Side-chain swaps in a nanobody against a putative quinol monooxygenase from Geminicoccus

The nanobody covered a surface near the C-terminal end of its target, a putative quinol monooxygenase from Geminicoccus, where a helical stretch led through a loop into a strand. This surface mixed phenylalanines and other nonpolar residues with a few polar side chains, along with glycines, whose lack of a side chain can leave the backbone accessible. Every structure and binding outcome described here was computed, and none was measured.

Target sequence: MITITAIIRAKPGHEEEVHQALLLSGSEGSAHEPGTLGYHVGRAVEDPAVFTTYERFASRQAMDLHNATTGKRFFDAVGHLLDGAPTFAVCEEIWVK

Starting nanobody: QVQLVESGGGLVQAGGSLRLSCAASGFLFMWSDPYWYRQAPGKEREWVAAINFFGGKIEYADSVKGRFTISRDNAKNTVYLQMNSLKPEDTAVYYCYVENQRKYWGQGTQVTVSA

Modelled complex:
Amino acid sequence: MITITAIIRAKPGHEEEVHQALLLSGSEGSAHEPGTLGYHVGRAVEDPAVFTTYERFASRQAMDLHNATTGKRFFDAVGHLLDGAPTFAVCEEIWVK
Amino acid sequence: QVQLVESGGGLVQAGGSLRLSCAASGFLFMWSDPYWYRQAPGKEREWVAAINFFGGKIEYADSVKGRFTISRDNAKNTVYLQMNSLKPEDTAVYYCYVENQRKYWGQGTQVTVSA
């Protein structure tokens, strides 16, 4: 099981565009990527410009497919509206309850 | 595994041109901010150029501004350094660098500029 945790910051005035693009990524991942086992999106309580993702993939191949399709679509749609590159961690799941 | 593999170095006369490539794998390249660094013999490694993840923010060291061009091709997971009007002072090992979860360096490619 491979996961991605991301922190994503929208540029001022572009928060809702990034919000909607993340919702689209979640819905398209669920609909079209059987190897994408989870796609969770959060918005920071104290900073409306900050979003998080927690993404779960069956394999590295599933992660690569997601990044090349849904991930690229997100990049193309809102990459220029982000305030710097997202922070990412690619992990193996160590413990799940 | 993260890999950065530089290529395109070589021997060139002053005033000549070279294009370096850095092929990336094993990480989210399109979201990274890649850099070129260089290290001449007996000197510390120095920054040369940077390009942000979206490609809209590009920066150069003063010593190469106007002569070098950094670019990226996300479809090929590759960052480039076009080096024009080369000088003997540009002689160095050139390194690709990215920071994601960790700091990653390529093994380097030698550029030698003869007078």

Residues were numbered sequentially along each chain, without an antibody numbering scheme. In the binder's first complementarity-determining region (CDR1), L28 lay against target N67 and F88, M30 against target K72 and F75, and W31 against target F74, F75, L82, P86 and F88. In CDR2, F53 met target G79, L82, G84 and A85, while F54 met target G79 and H80. Q101 in CDR3 rested on target A89. All swaps were in the binder, and each variant was compared with the parent sequence, meaning the best design up to that point.

(1) L28->A/Q101->F was predicted to bind more weakly. The shorter alanine in CDR1 kept target F88 but no longer reached target N67. In CDR3, phenylalanine lay on target A89 as glutamine had, and binder F53 picked up target F75. Reduced packing at position 28 was a plausible cost, although the swaps were not tested separately.

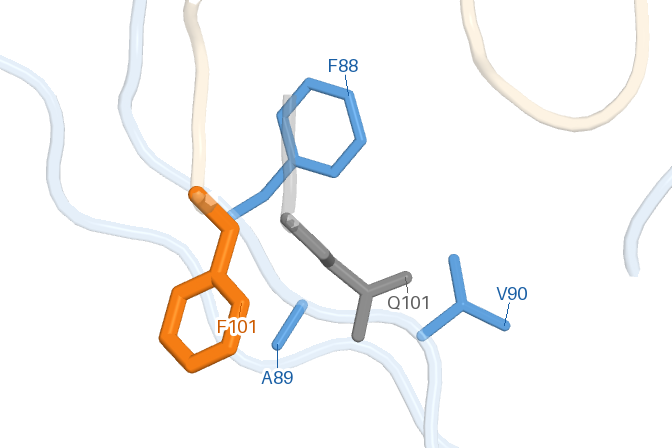
Q101->F is shown near target F88, A89 and V90, with the old side chain in gray, the new one in orange and target residues in blue. Each close-up shows one of several predicted models, with close polar atoms joined by dashes; the description keeps to bonds found in a majority of the models.

(2) M30->H/Q101->M gave a predicted loss. Histidine held on to target F75 but gave up target K72, while methionine at 101 reached target F88 as well as A89. Target N67 exchanged binder L28 for binder F27, binder F53 gained target F75, and binder N100 formed a hydrogen bond to the backbone of target F88. These additions did not compensate, perhaps because a rigid, polar ring fitted the helix less well than the flexible M30.

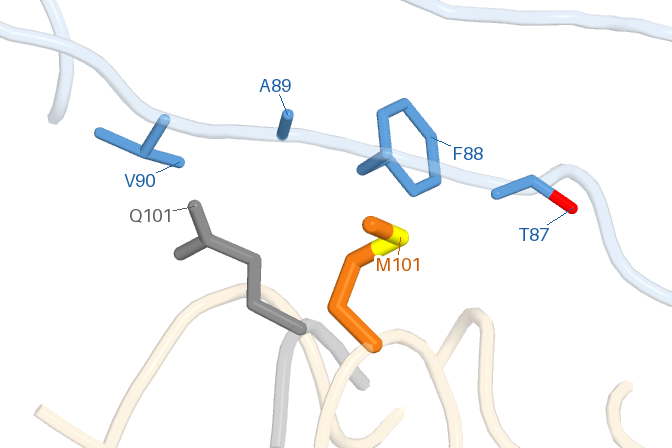
Q101->M is shown beside target T87, F88, A89 and V90.

(3) D33->E/F53->Y was predicted to bind more tightly. The longer glutamate in CDR1 settled against target A85, which aspartate had only grazed. Tyrosine in CDR2 lost target L82 but kept G79, G84 and A85, and it added a hydrogen bond to the backbone of target G79. Binder W31 also reached that glycine. A ring bearing a hydroxyl probably suited this accessible backbone, though the gain could not be assigned to either swap alone. Both were carried forward.

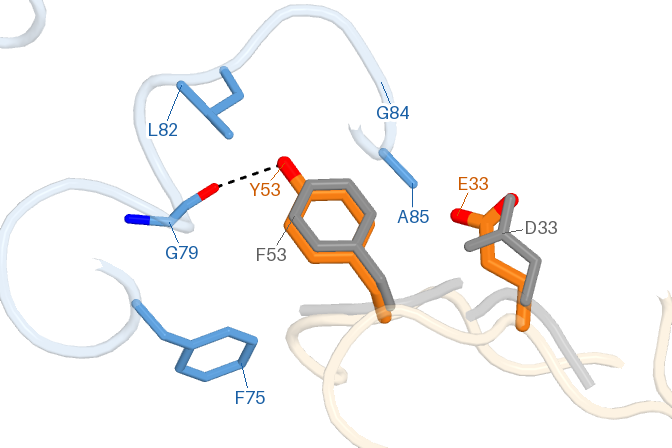
F53->Y and D33->E are shown with target F75, G79, L82, G84 and A85.

(4) With L28->Y/E33->M, the nanobody was expected to be a weaker binder. Tyrosine met the same target residues as leucine, N67 and F88, whereas methionine lost glutamate's contact with target A85 and found no stable replacement. Binder Q101 gained target F88. The loss may have reflected removal of the glutamate, the extra bulk at position 28, or both.

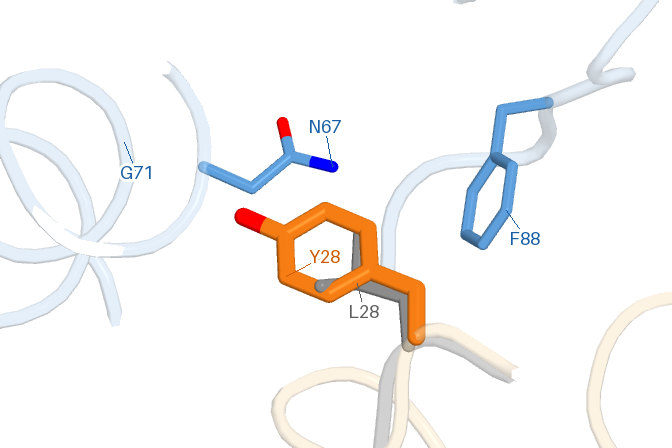
L28->Y is shown against target N67, G71 and F88.

(5) F54->L/N100->Q produced a predicted gain. Leucine retained the phenylalanine's contact with target H80, and the longer glutamine in CDR3 lay against target F88, which asparagine had scarcely reached. The packing of binder Y53 shifted from target G79 to F75, and binder Q101 gained target V90. A smaller side chain at 54 may have let CDR2 sit better on the helix, but the added reach at 100 could also have contributed. Both swaps entered the parent sequence.

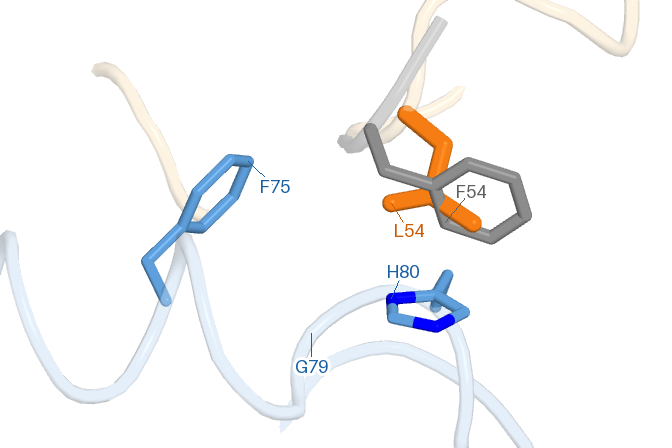
F54->L is shown next to target F75, G79 and H80.

(6) The single swap Q101->L was expected to yield a stronger binder. Leucine stayed on target A89 but gave up both the packing and the backbone hydrogen bond that glutamine had made with target V90. Binder L54 gained target G79, while binder M30 lost target G71 and binder Q100 lost target F88. The contacts alone did not explain the gain. One possibility was that a nonpolar side chain matched the alanine's methyl group better and cost less to remove from water than an amide. L101 was retained.

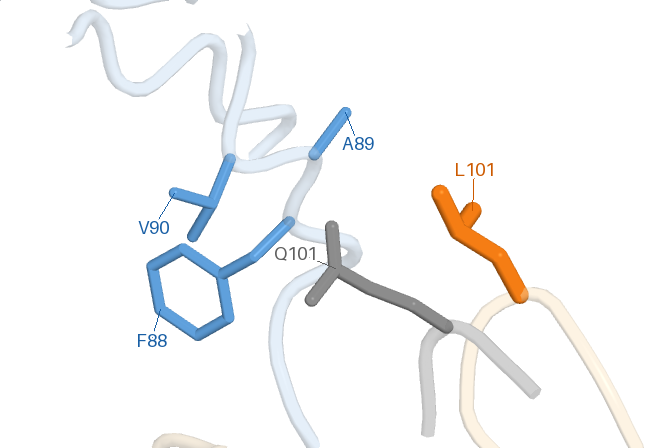
Q101->L is shown alongside target F88, A89 and V90.

(7) W31->M/Y53->N led to a large predicted loss. The variant could not be placed reliably on the target, so its contacts were unknown. In the parent sequence, W31 spanned the target's helix, loop and strand through F74, F75, G79, L82, P86 and F88, and Y53 supplied both packing and a hydrogen bond. Removing both rings probably took away much of the core of the interface.

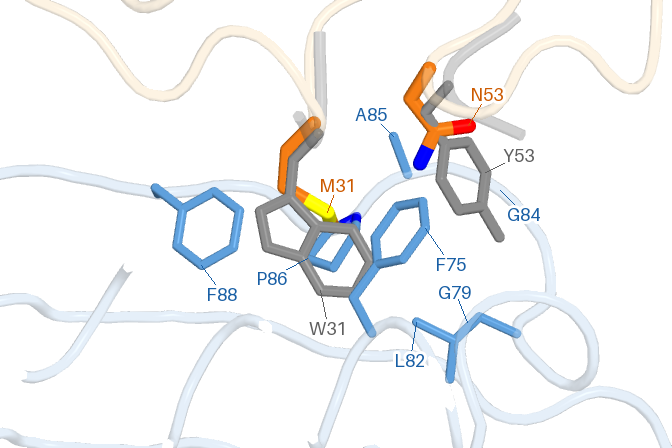
W31->M and Y53->N are shown with the variant laid onto the parent's pose, among target F75, G79, L82, G84, A85, P86 and F88.

(8) W31->M/Y53->T was predicted to bind far more weakly, and again no dependable binding orientation emerged. Threonine carries a hydroxyl, but on a side chain probably too short to stand in for tyrosine at target G79. Methionine is nonpolar but lacks the broad face that tryptophan presented to the target's phenylalanines. The share of each swap remained unresolved.

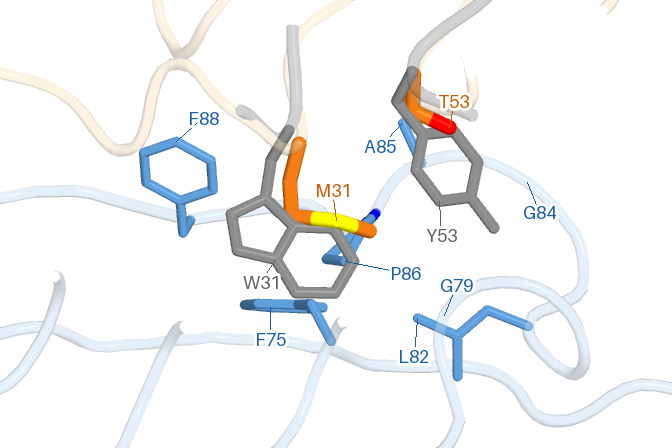
W31->M and Y53->T are shown with target F75, G79, L82, G84, A85, P86 and F88.

(9) L101->A resulted in a predicted loss. Leucine had rested on target A89, whereas alanine made no persistent contact with the target. Because this swap stood alone, it suggested that nonpolar character was insufficient at this CDR3 position, and that the side chain also needed enough length to reach the strand.

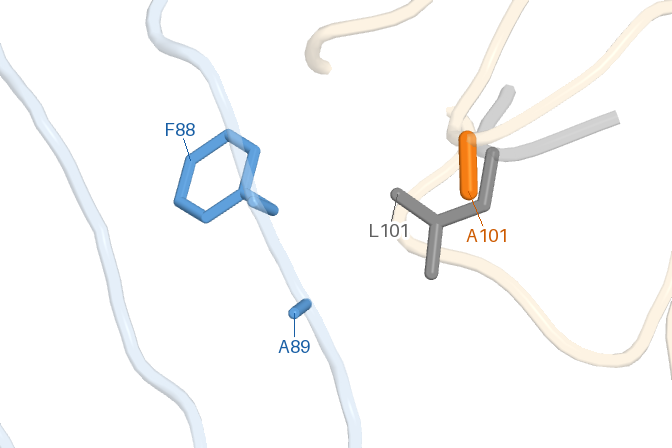
L101->A is shown near target F88 and A89.

(10) The L54->I/L101->F variant was expected to be a much weaker binder. Isoleucine kept target G79 and H80 and added F75, phenylalanine stayed on target A89, and binder M30 gained target G71. Nothing in these contacts accounted for so large a loss. Branching close to the backbone at 54, or a bulky ring at 101, may have fitted poorly despite touching the same surface.

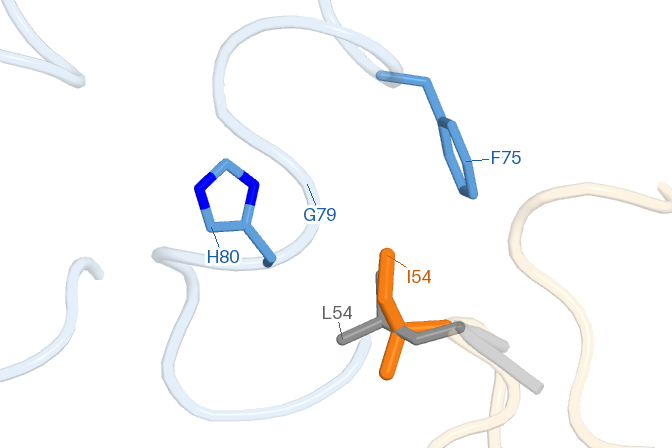
L54->I is shown beside target F75, G79 and H80.

(11) L28->M/M30->Y left predicted binding essentially unchanged. Methionine at 28 preserved the contacts with target N67 and F88. Tyrosine at 30 preserved those with target K72 and F75 and added hydrogen bonds to the backbone of target N67 and K72. The new bonds may only have repaid the cost of burying a hydroxyl, or the two swaps may have offset each other. The parent sequence was kept.

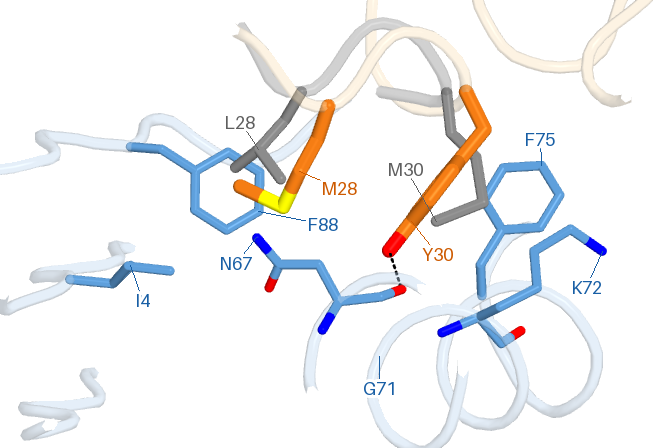
M30->Y and L28->M are shown among target I4, N67, G71, K72, F75 and F88.

(12) For Y53->K/L101->W, the predicted loss was large. No trustworthy model of the complex was obtained, which left only the parent's contacts as a guide. Lysine put a flexible, charged chain where a ring had covered target F75, G79, G84 and A85, and tryptophan added considerable bulk where leucine had met target A89. Either could have disrupted the fit.

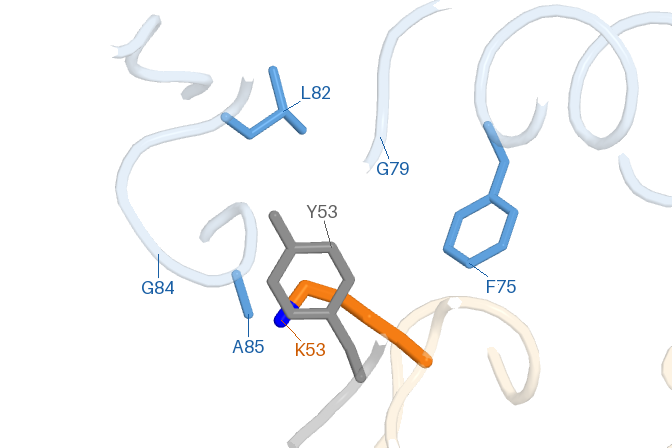
Y53->K is shown with target F75, G79, L82, G84 and A85.

(13) M30->F was predicted to bind more weakly. Phenylalanine kept target F75 but lost target K72, as histidine had in variant 2. Tyrosine in variant 11 had kept both, with no overall loss, although a second swap accompanied it. The pattern suggested that a ring was tolerable at position 30 only if it also engaged target K72.

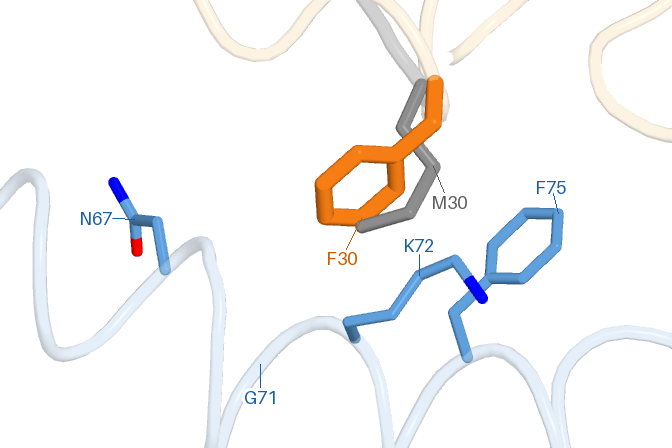
M30->F is shown against target N67, G71, K72 and F75.

(14) Y53->L/L54->F was expected to make a far weaker binder. Leucine at 53 retained target F75 and A85 but lost G79, G84 and the backbone hydrogen bond. Phenylalanine at 54 kept target H80 and traded G79 for F75, and binder W31 also lost target G79. The withdrawal of these side chains from the glycine suggested that the binder no longer sat closely on that part of the helix.

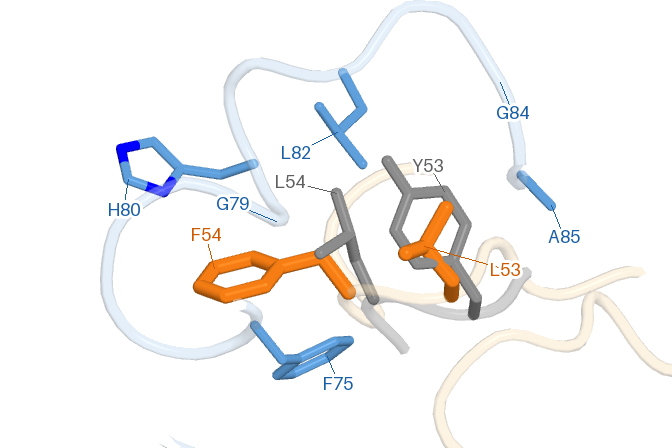
Y53->L and L54->F are shown near target F75, G79, H80, L82, G84 and A85.

(15) Y53->N/L101->I brought a large predicted loss. Asparagine touched only target F75, giving up target G79, G84 and A85 along with the hydrogen bond. Isoleucine remained on target A89, and binder L54 gained target F75. The contacts pointed to position 53 as the likelier cause, although a cost from isoleucine's different branching could not be excluded.

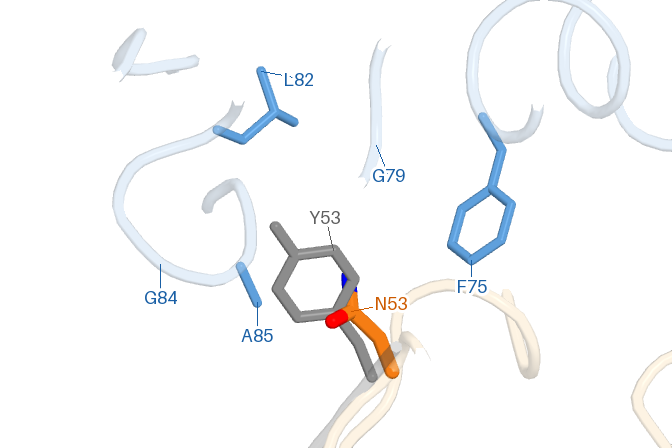
Y53->N is shown beside target F75, G79, L82, G84 and A85.

(16) With W31->F/Y53->F, the nanobody was predicted to bind much more weakly. The smaller ring at 31 kept target F74, F75, P86 and F88 but lost G79 and L82. Phenylalanine at 53 gained target L82 but neither touched nor hydrogen-bonded to target G79. Binder M30 gained target G71, and binder L54 gained target F75. Aromatic character alone appeared insufficient, so the size of the indole, the tyrosine hydroxyl or both probably mattered.

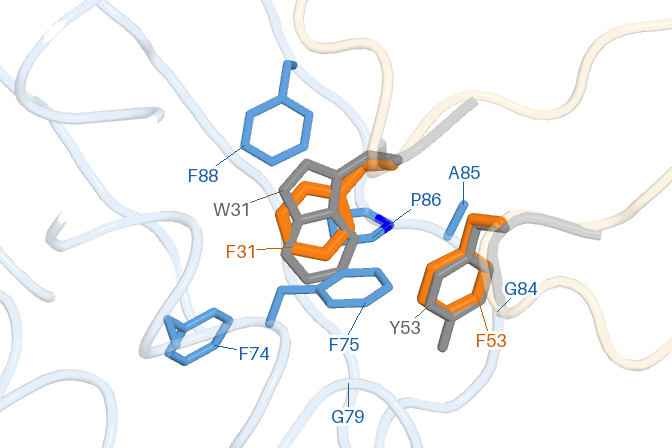
W31->F and Y53->F are shown among target F74, F75, G79, G84, A85, P86 and F88.

(17) E33->L gave a predicted loss. In this parent sequence, glutamate only brushed target A85, and leucine did the same, so the contacts offered no explanation. A charged side chain may have been better suited to the water at the edge of the interface, or may have helped to shape the binder's own loops.

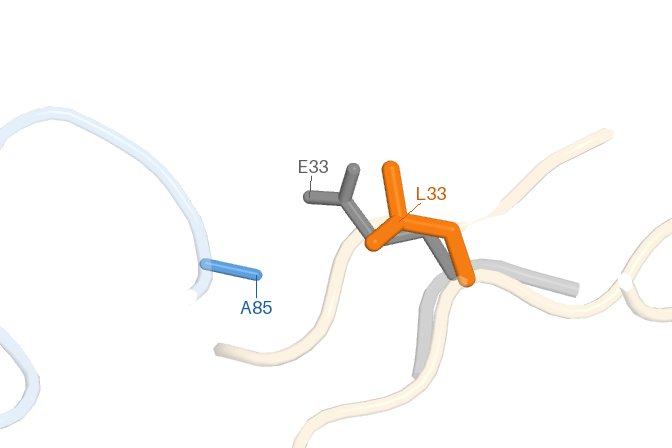
E33->L is shown next to target A85.

(18) The L54->F/L101->V variant was expected to be a far weaker binder. Leucine at 54 had sat against target G79 and H80, whereas phenylalanine only skimmed those residues and target F75. Valine still reached target A89. The ring may have seated poorly on the helix, consistent with variants 5 and 14, but none of these tested position 54 alone, and the shorter valine may have added to the loss.

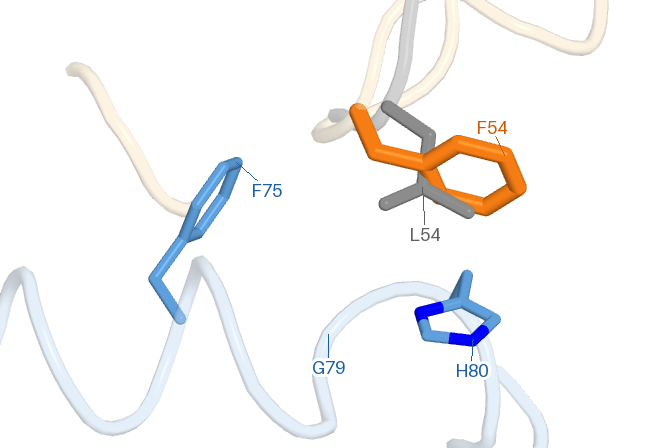
L54->F is shown with target F75, G79 and H80.

The best design overall was variant 6, which carried D33->E/F53->Y/F54->L/N100->Q/Q101->L relative to the starting nanobody. It was predicted to bind far more tightly than the start, and its interface was modelled with confidence.

Final sequence: QVQLVESGGGLVQAGGSLRLSCAASGFLFMWSEPYWYRQAPGKEREWVAAINYLGGKIEYADSVKGRFTISRDNAKNTVYLQMNSLKPEDTAVYYCYVEQLRKYWGQGTQVTVSA

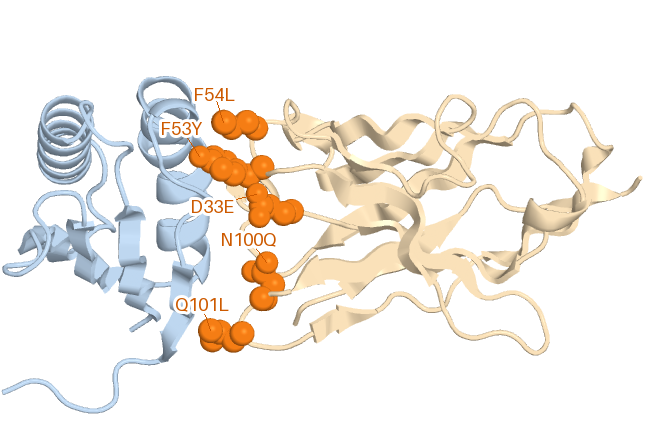
The whole final complex is shown with the target in pale blue, the binder in pale orange and the side chains that differ from the start as orange spheres.

Taken together, the predictions favored a largely nonpolar interface built around binder W31 and Y53. The tryptophan bridged the target's helix, loop and strand, while the tyrosine covered target F75, G79, G84 and A85 and hydrogen-bonded to the backbone of G79. Around them, the favored binder had leucine at 54 against target G79 and H80, and leucine at 101 against target A89. Position 30 appeared to need a side chain that engaged both target K72 and F75, and position 28 one long enough to span target N67 and F88. Binder L28 with M30 did this, and M28 with Y30 fared about equally. Glutamate was preferred to leucine at binder position 33 despite little direct contact, whereas the value of binder Q100 was never isolated.

The predictions argued against replacing binder Y53, with or without W31: every such variant showed a large predicted loss, though each involved two swaps. They also disfavored alanine or glutamine at 101 and phenylalanine at 30. Less certainly, because the evidence came from paired swaps, they disfavored aromatic or beta-branched side chains at 54 and 101. Extra contacts and hydrogen bonds did not reliably improve predicted binding, which seemed to depend more on a side chain of suitable size and shape at each position.